The target was oligohyaluronate lyase from *Streptococcus pneumoniae*, represented by a sequence that may cover only part of the enzyme. Its binding site was largely helical, with exposed aliphatic and aromatic side chains bordered by charged residues and loops. The binder was a 73-residue miniprotein with three helices.

Target sequence: MKEERRQFFERIDGNQCRDYILSHCSKDYEKVKSSLERLMDNRFMFDSPWDMEPCSKIHQIQPMVWDQVFEYDPEWSYMLNRQEYLLQFMIGYLVEGDKDYIQKCKFFLFDWIEQVREFSPQSLMTRTLDTGIRSFTWLKLLLLLLKFDLLEEKELEKILVSLEKQIDFMKSYYRAKYTLSNWGILQTIPMLAIYLSFLFR

Starting binder: SIFKNKNYTLEELEDVIFKPLLRYFIEPRIDEFDEKADKVVDKLAEELGGDDPEAKEALRKFLKEQVEKLKKR

Co-folded model of the target and the binder:
């Protein structure tokens, strides 16, 4: 078992990932680097072409809170709580080897866990669609942190407790009419993946 | 090497890395994976479909398709 896990992890080489990104994905990485510079200063920007009203404004949140609304725009706050930007820290770490990115990533992750204690479908922080997106983001993040030995056992346990709570929350508010819609797909795929990897019950 | 014969965008790299990592944390044998996956699919379809048999069947088929995608590259 442990040797099989080691074989799998050895297939994913951090130096190869860095070299590939720099040689084949340099334009994409320039955008990630700009985003990381903002994120290191608690500045957030969300540039999604699929929203009817794009949330392109940059806002700084210092000290960090997760229910902040700017300019009467709750969509910006929904996107803040999707936390998809956490994966950019992992890309930055792969390319530059800078553990400050890991430290900041963990700050946002564990600060969210600490501050967001009660879940409601009406909350800016825990709308069910965004909870689906966030839990899938956390799964990807968790797998990368484990791969590169960047996560302590107590940190892993804390993340998994939160993920189980988020899945239970999504299940309790899931509506059958969501099935095969974006709302259903974005919640049920993360539930499946997380159960298969860590939470089988 | 996982990059040997492909030109990936940064988004595609996520799939190249994520799927092998995810499979590593699922059961190590195909038979144990299939049994575990079937149980999870059935459980989620029953829990999320409520009293709607069509929703349950649609969920089961959709989730089973997602499991098959996880088994492939």
């Amino acid at each position: 078992m442990k040797e099989e896990r080691r074989q799998f992890f050895e297939r994913i080489d951090g130096n190869q990932c860095r070299d590939y990104i720099l040689s084949h994905c340099s334009k994409d990485y320039e955008k990630v680097k700009s985003s990381l510079e903002r994120l290191m200063d608690n500045r957030f920007m969300f540039d999604s072409p699929w929203d009817m009203e794009p949330c392109s404004k940059i806002h700084q949140i210092q000290p960090m809170v997760w229910d902040q609304v700017f300019e009467y725009d709750p969509e910006w706050s929904y996107m803040l709580n999707r936390q998809e930007y956490l994966l950019q820290f992992m890309i930055g770490y792969l390319v530059e080897g800078d553990k400050d990115y890991i430290q900041k990533c963990k700050f946002f992750l564990f600060d969210w866990i600490e501050q967001v204690r009660e879940f409601s479908p009406q909350s800016l922080m825990t709308r069910t669609l965004d909870t689906g997106i966030r839990s899938f983001t956390w799964l990807k993040l968790l797998l990368l942190l484990l791969k590169f030995d960047l996560l302590e056992e107590k940190e892993l346990e804390k993340i998994l407790v939160s993920l189980e709570k988020q899945i239970d929350f999504m299940k309790s508010y899931y509506r059958a009419k969501y099935t095969l819609s974006n709302w259903g797909i974005l919640q049920t795929i993360p539930m499946l993946a997380i159960y298969l990897s860590f939470l089988f019950r | 090497s996982i990059f040997k014969n492909k030109n990936y965008t940064l988004e595609e790299l996520e799939d190249v890395i994520f799927k092998p990592l995810l499979r590593y944390f699922i059961e190590p044998r195909i038979d144990e994976f299939d049994e575990k996956a079937d149980k999870v699919v059935d459980k989620l379809a029953e829990e999320l479909g409520g009293d709607d048999p069509e929703a349950k069947e649609a969920l089961r088929k959709f989730l089973k398709e997602q499991v098959e995608k996880l088994k492939k590259r």

All structures and changes in binding described here were computed, and none was measured in the laboratory. Each trial was made on the running best, initially the starting binder, and compared with it.

## Trial 1: L48V

On a quick pass, L48V seemed to hurt predicted binding. In the binder's second helix, valine touched the same target residues as leucine had: Lys171, Tyr174 and Met191. The shorter side chain may have fitted less snugly, but the contacts did not explain the loss, and the substitution was dropped.

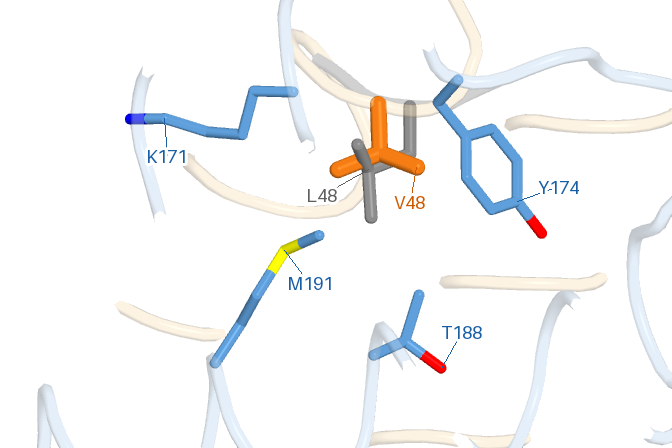
L48V is shown beside target Lys171, Tyr174, Thr188 and Met191, with the old side chain gray, the new one orange and the target's residues blue. Here and below, any dashes link polar atoms that lie close in one sampled model; some don't hold up in repeat predictions, and the text doesn't count them.

## Trial 2: F3Y, L21V and L48V

The binder bearing F3Y, L21V and L48V was predicted to engage the target less tightly than the running best. In the N-terminal loop, Tyr3 kept target Cys17 but lost Gln16 and Tyr20. In the first helix, Val21 retained target Phe9 and Leu143 but no longer reached Ile12, Leu144 or Lys147. Val48 kept its partners. Thinner packing was a plausible cause, and none of the three was kept.

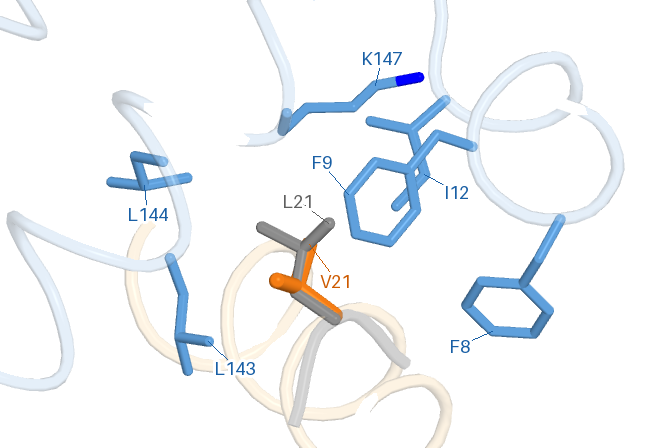
L21V is shown among target Phe8, Phe9, Ile12, Leu143, Leu144 and Lys147.

## Trial 3: P28G

With P28G, the binder's modelled hold on the target became tighter. Pro28, in the first helix, had rested against target Met1, whereas glycine only grazed Arg5. Removing proline may have relieved backbone strain, since no added contact accounted for the gain. This variant became the running best.

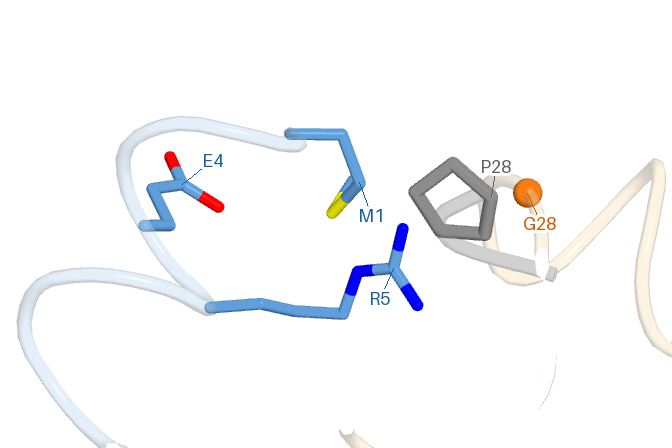
P28G is shown near target Met1, Glu4 and Arg5.

## Trial 4: F25A, K36I and L48I

Relative to the running best, the variant with F25A, K36I and L48I probably bound far worse, according to the prediction. Alanine gave up most of the packing of binder Phe25 against target Leu143, Leu146 and Phe198. Ile36 only brushed target Phe200, which lysine had lain against, and Ile48 lost Met191. All three reduced hydrophobic contact, so none could be singled out, and all were discarded.

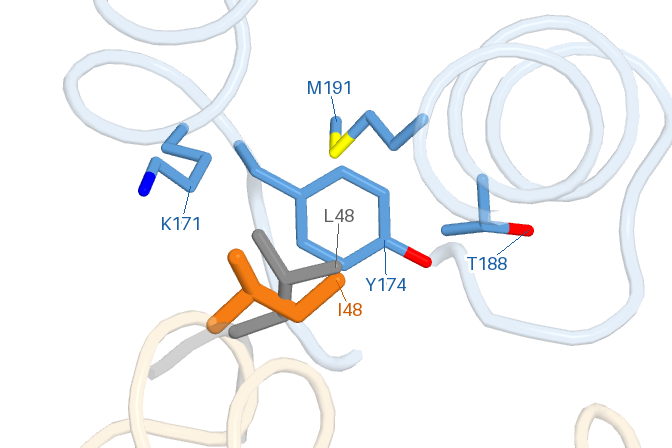
L48I is shown beside target Lys171, Tyr174, Thr188 and Met191.

## Trial 5: L22R, Y24T and F62T

A first look at L22R, Y24T and F62T suggested great harm to predicted binding. Arg22 abandoned leucine's contact with target Leu143. Thr24 exchanged target Arg5 and Phe9 for Phe8 and a hydrogen bond to Arg11. In the third helix, Thr62 scarcely reached target Leu180, where phenylalanine had covered Leu180, Ile185 and Ile189. Polar side chains probably suited the nonpolar patches at 22 and 62 poorly, and the set was rejected.

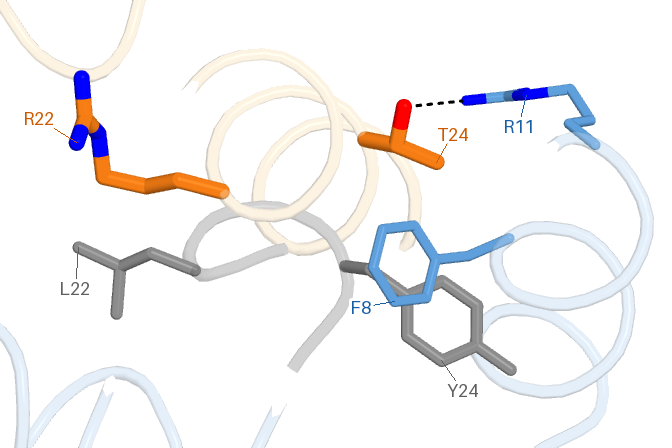
Y24T and L22R are shown with target Phe8 and Arg11, the old binder laid onto the new pose.

## Trial 6: L13F

The binder bearing L13F engaged the target less tightly in the model than the running best did. The ring kept leucine's contacts with target Tyr20 and Ile21 and added Cys17, while binder Ile17 lost its own contact with Cys17. The larger side chain may therefore have displaced a neighbour in this setting. Leucine was retained.

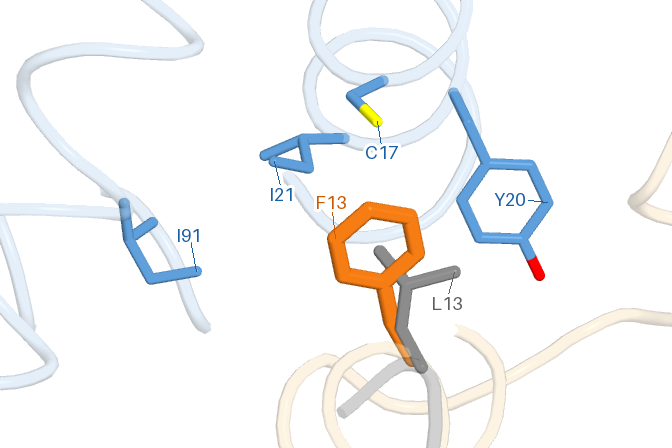
L13F is shown against target Cys17, Tyr20, Ile21 and Ile91.

## Trial 7: F3Y

The effect of F3Y alone was a looser predicted hold on the target. Phenylalanine had lain across target Gln16, Cys17 and Tyr20, but tyrosine touched only Tyr20, and binder Ile17 again lost Cys17. The added hydroxyl formed no hydrogen bond with the target and may have shifted the ring. Phenylalanine stayed.

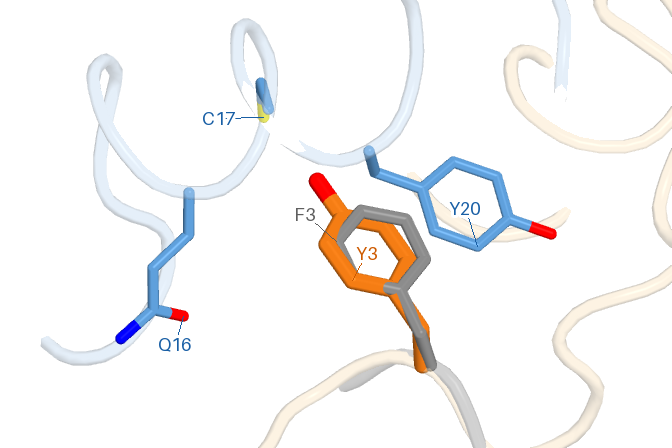
F3Y is shown beside target Gln16, Cys17 and Tyr20.

## Trial 8: Y24D, K36F and L59Q

Relative to the running best, the combination of Y24D, K36F and L59Q was expected to bind better. Asp24 traded tyrosine's packing on target Arg5 and Phe9 for contact with Phe8 and a salt bridge to Arg11. Phe36 covered target Leu196 as well as Phe200, a nonpolar pair suited to an aromatic ring. Gln59 kept target Thr179 and added a hydrogen bond to Tyr174. Elsewhere, binder Arg29 formed a hydrogen bond to the backbone of target Ser197, and binder Lys43 no longer lay near the like charge of target Lys171. The credit could not be divided, and all three substitutions were carried forward.

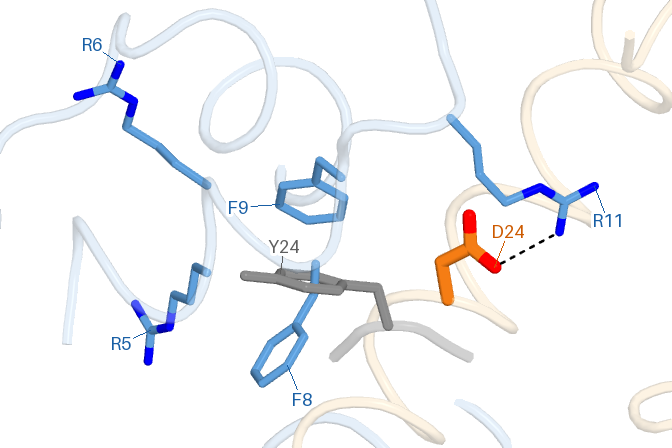
Y24D is shown with target Arg5, Arg6, Phe8, Phe9 and Arg11.

## Trial 9: D15M

On a quick pass, D15M seemed neutral for predicted binding. Asp15, in the first helix, had no stable target partner, and methionine only skimmed Lys140. The position appeared peripheral, and the running best was unchanged.

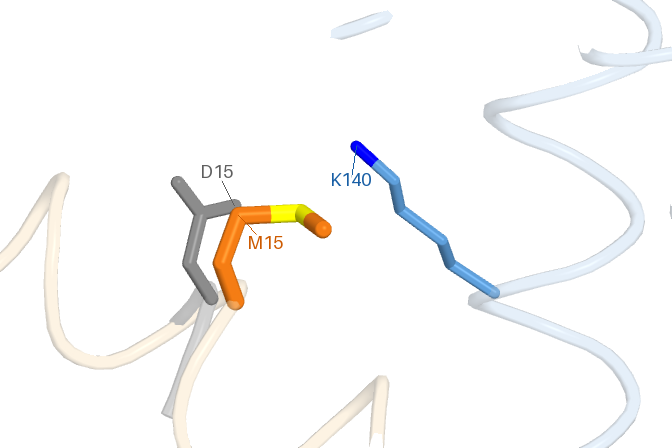
D15M is shown near target Lys140.

## Trial 10: L44A

The binder bearing L44A was predicted to engage the target far less tightly than the running best. From the second helix, leucine had nestled against target Met191, Leu192 and Tyr195, none of which alanine steadily reached. Binder Glu47 also lost its packing against target Lys171. So large an effect from one truncation suggested a hydrophobic anchor, and Leu44 was kept.

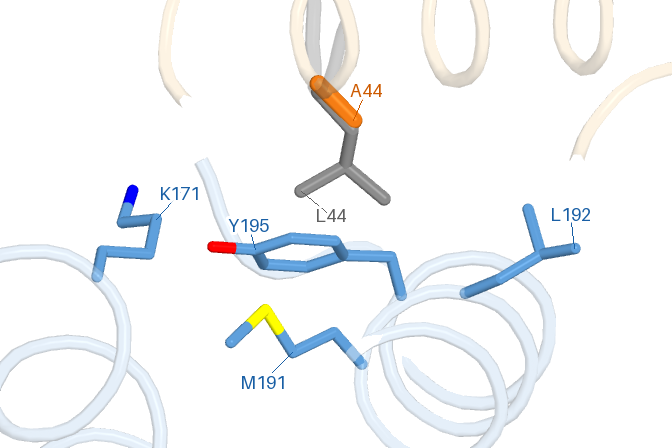
L44A is shown with target Lys171, Met191, Leu192 and Tyr195.

## Trial 11: F18Q

With F18Q, the computed hold on the target was neither tighter nor looser. Phenylalanine, in the first helix, had contacted target Phe136, Leu139, Lys140 and Leu143. Glutamine lay against Lys140 and Leu144 and formed a hydrogen bond to the Lys140 backbone, which may have offset the lost packing. The substitution was not adopted.

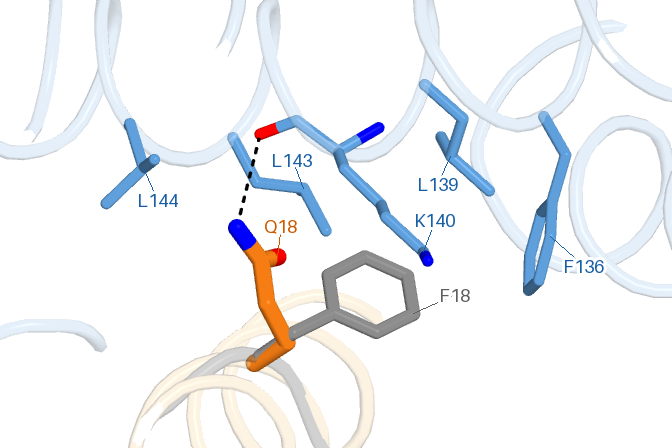
F18Q is shown among target Phe136, Leu139, Lys140, Leu143 and Leu144.

## Trial 12: F25Y

Relative to the running best, F25Y probably bound about the same in the model. Tyrosine lost target Arg5 and Phe9 but kept Leu143, Ser197 and Phe198. Either ring apparently covered this patch adequately, as alanine had not. The running best kept phenylalanine.

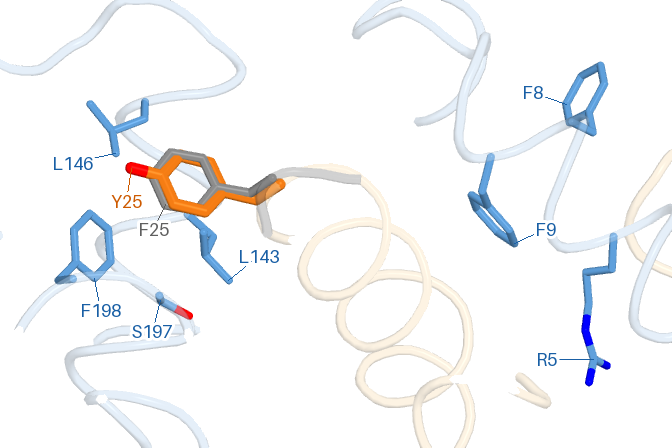
F25Y is shown with target Arg5, Phe8, Phe9, Leu143, Leu146, Ser197 and Phe198.

## Trial 13: F3Y, L13F and D24G

Taken together, F3Y, L13F and D24G seemed to leave predicted binding about the same. Tyr3 had no lasting target contact, Phe13 again added target Cys17, and Gly24 gave up Phe8 and the salt bridge to Arg11. Binder Ile17 moved from target Cys17 to Ile12. The contacts did not explain why two individually unfavorable substitutions were tolerated here, but the result suggested that their cost depended on context and that the salt bridge was dispensable. None was carried forward.

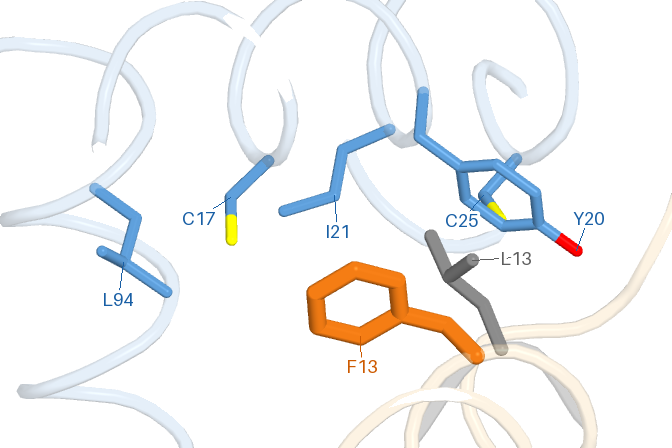
L13F is shown with target Cys17, Tyr20, Ile21, Cys25 and Leu94.

## Trial 14: V41I, L44Y and E47I

The binder bearing V41I, L44Y and E47I was expected to engage the target far less tightly than the running best. It could not be placed reliably, so its contacts were unknown. Previously, Val41 had grazed target Leu192, Leu44 had sat against Met191, Leu192 and Tyr195, and Glu47 had formed a salt bridge with Lys171. Tyrosine may have overfilled leucine's site, and isoleucine could not pair with a charge, but the causes were inseparable. All three were discarded.

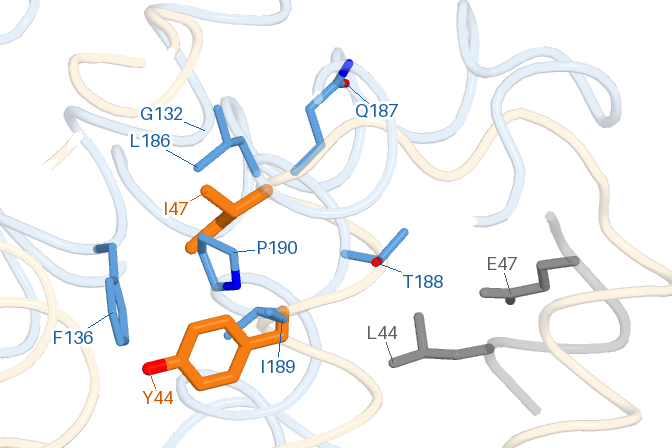
L44Y and E47I are shown with target Gly132, Phe136 and Leu186 through Pro190, the variant laid onto the earlier design's pose.

## Trial 15: P20S

The effect of P20S was a tighter predicted hold on the target. Proline and serine alike only brushed target Ile12. Elsewhere, binder Lys6, Glu14 and Gln59 gained contacts with target His24, Ile91 and Thr188, respectively, while two other contacts lapsed. As with P28G, removing a proline may have let the first helix settle. The substitution was kept.

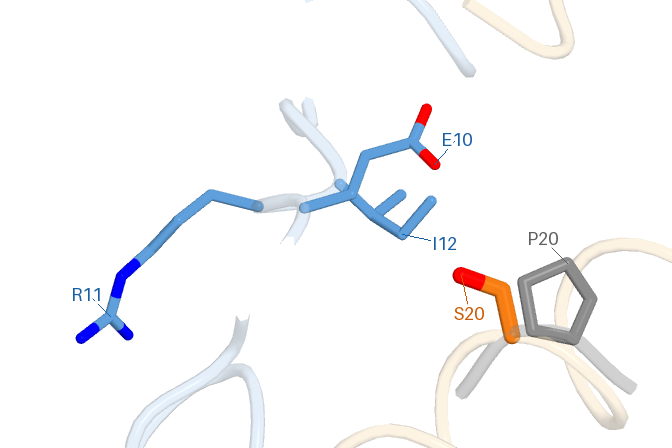
P20S is shown near target Glu10, Arg11 and Ile12.

## The resulting design

The best design overall carried P20S, Y24D, P28G, K36F and L59Q. It was predicted to bind far better than the starting binder, with a confidently modelled interface.

Final binder: SIFKNKNYTLEELEDVIFKSLLRDFIEGRIDEFDEFADKVVDKLAEELGGDDPEAKEAQRKFLKEQVEKLKKR

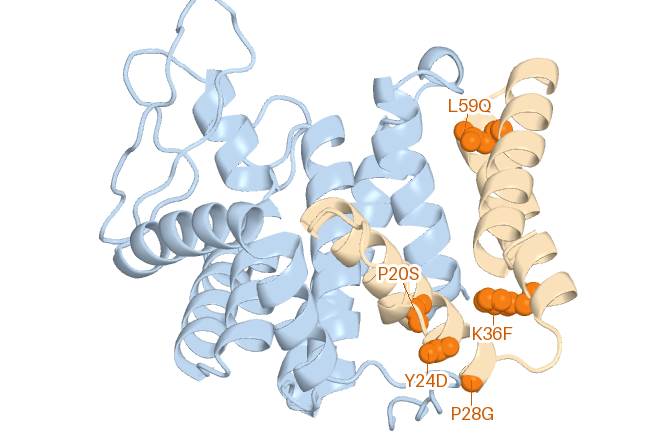
The whole final complex is shown with the target pale blue, the binder pale orange and the side chains that differ from the start as orange spheres.

The predictions favored a broad hydrophobic interface, most clearly with leucine at binder position 44 against target Met191, Leu192 and Tyr195. Single substitutions also supported binder Leu48, Phe3 and Leu13, although the last two preferences depended on context. Position 25 accepted either phenylalanine or tyrosine, position 18 accepted glutamine, and position 15 appeared to matter little. Evidence from combined substitutions was less certain, but pointed to leucines at 21 and 22 against target Leu143, phenylalanines at 36 and 62 against the Leu196 and Ile185 patches, and polar partners at 47 and 59, near target Lys171 and Tyr174. Overall, the predictions favored avoiding prolines at 20 and 28 in the first helix, shortened side chains at the hydrophobic anchors, and the assumption that a larger ring must pack better.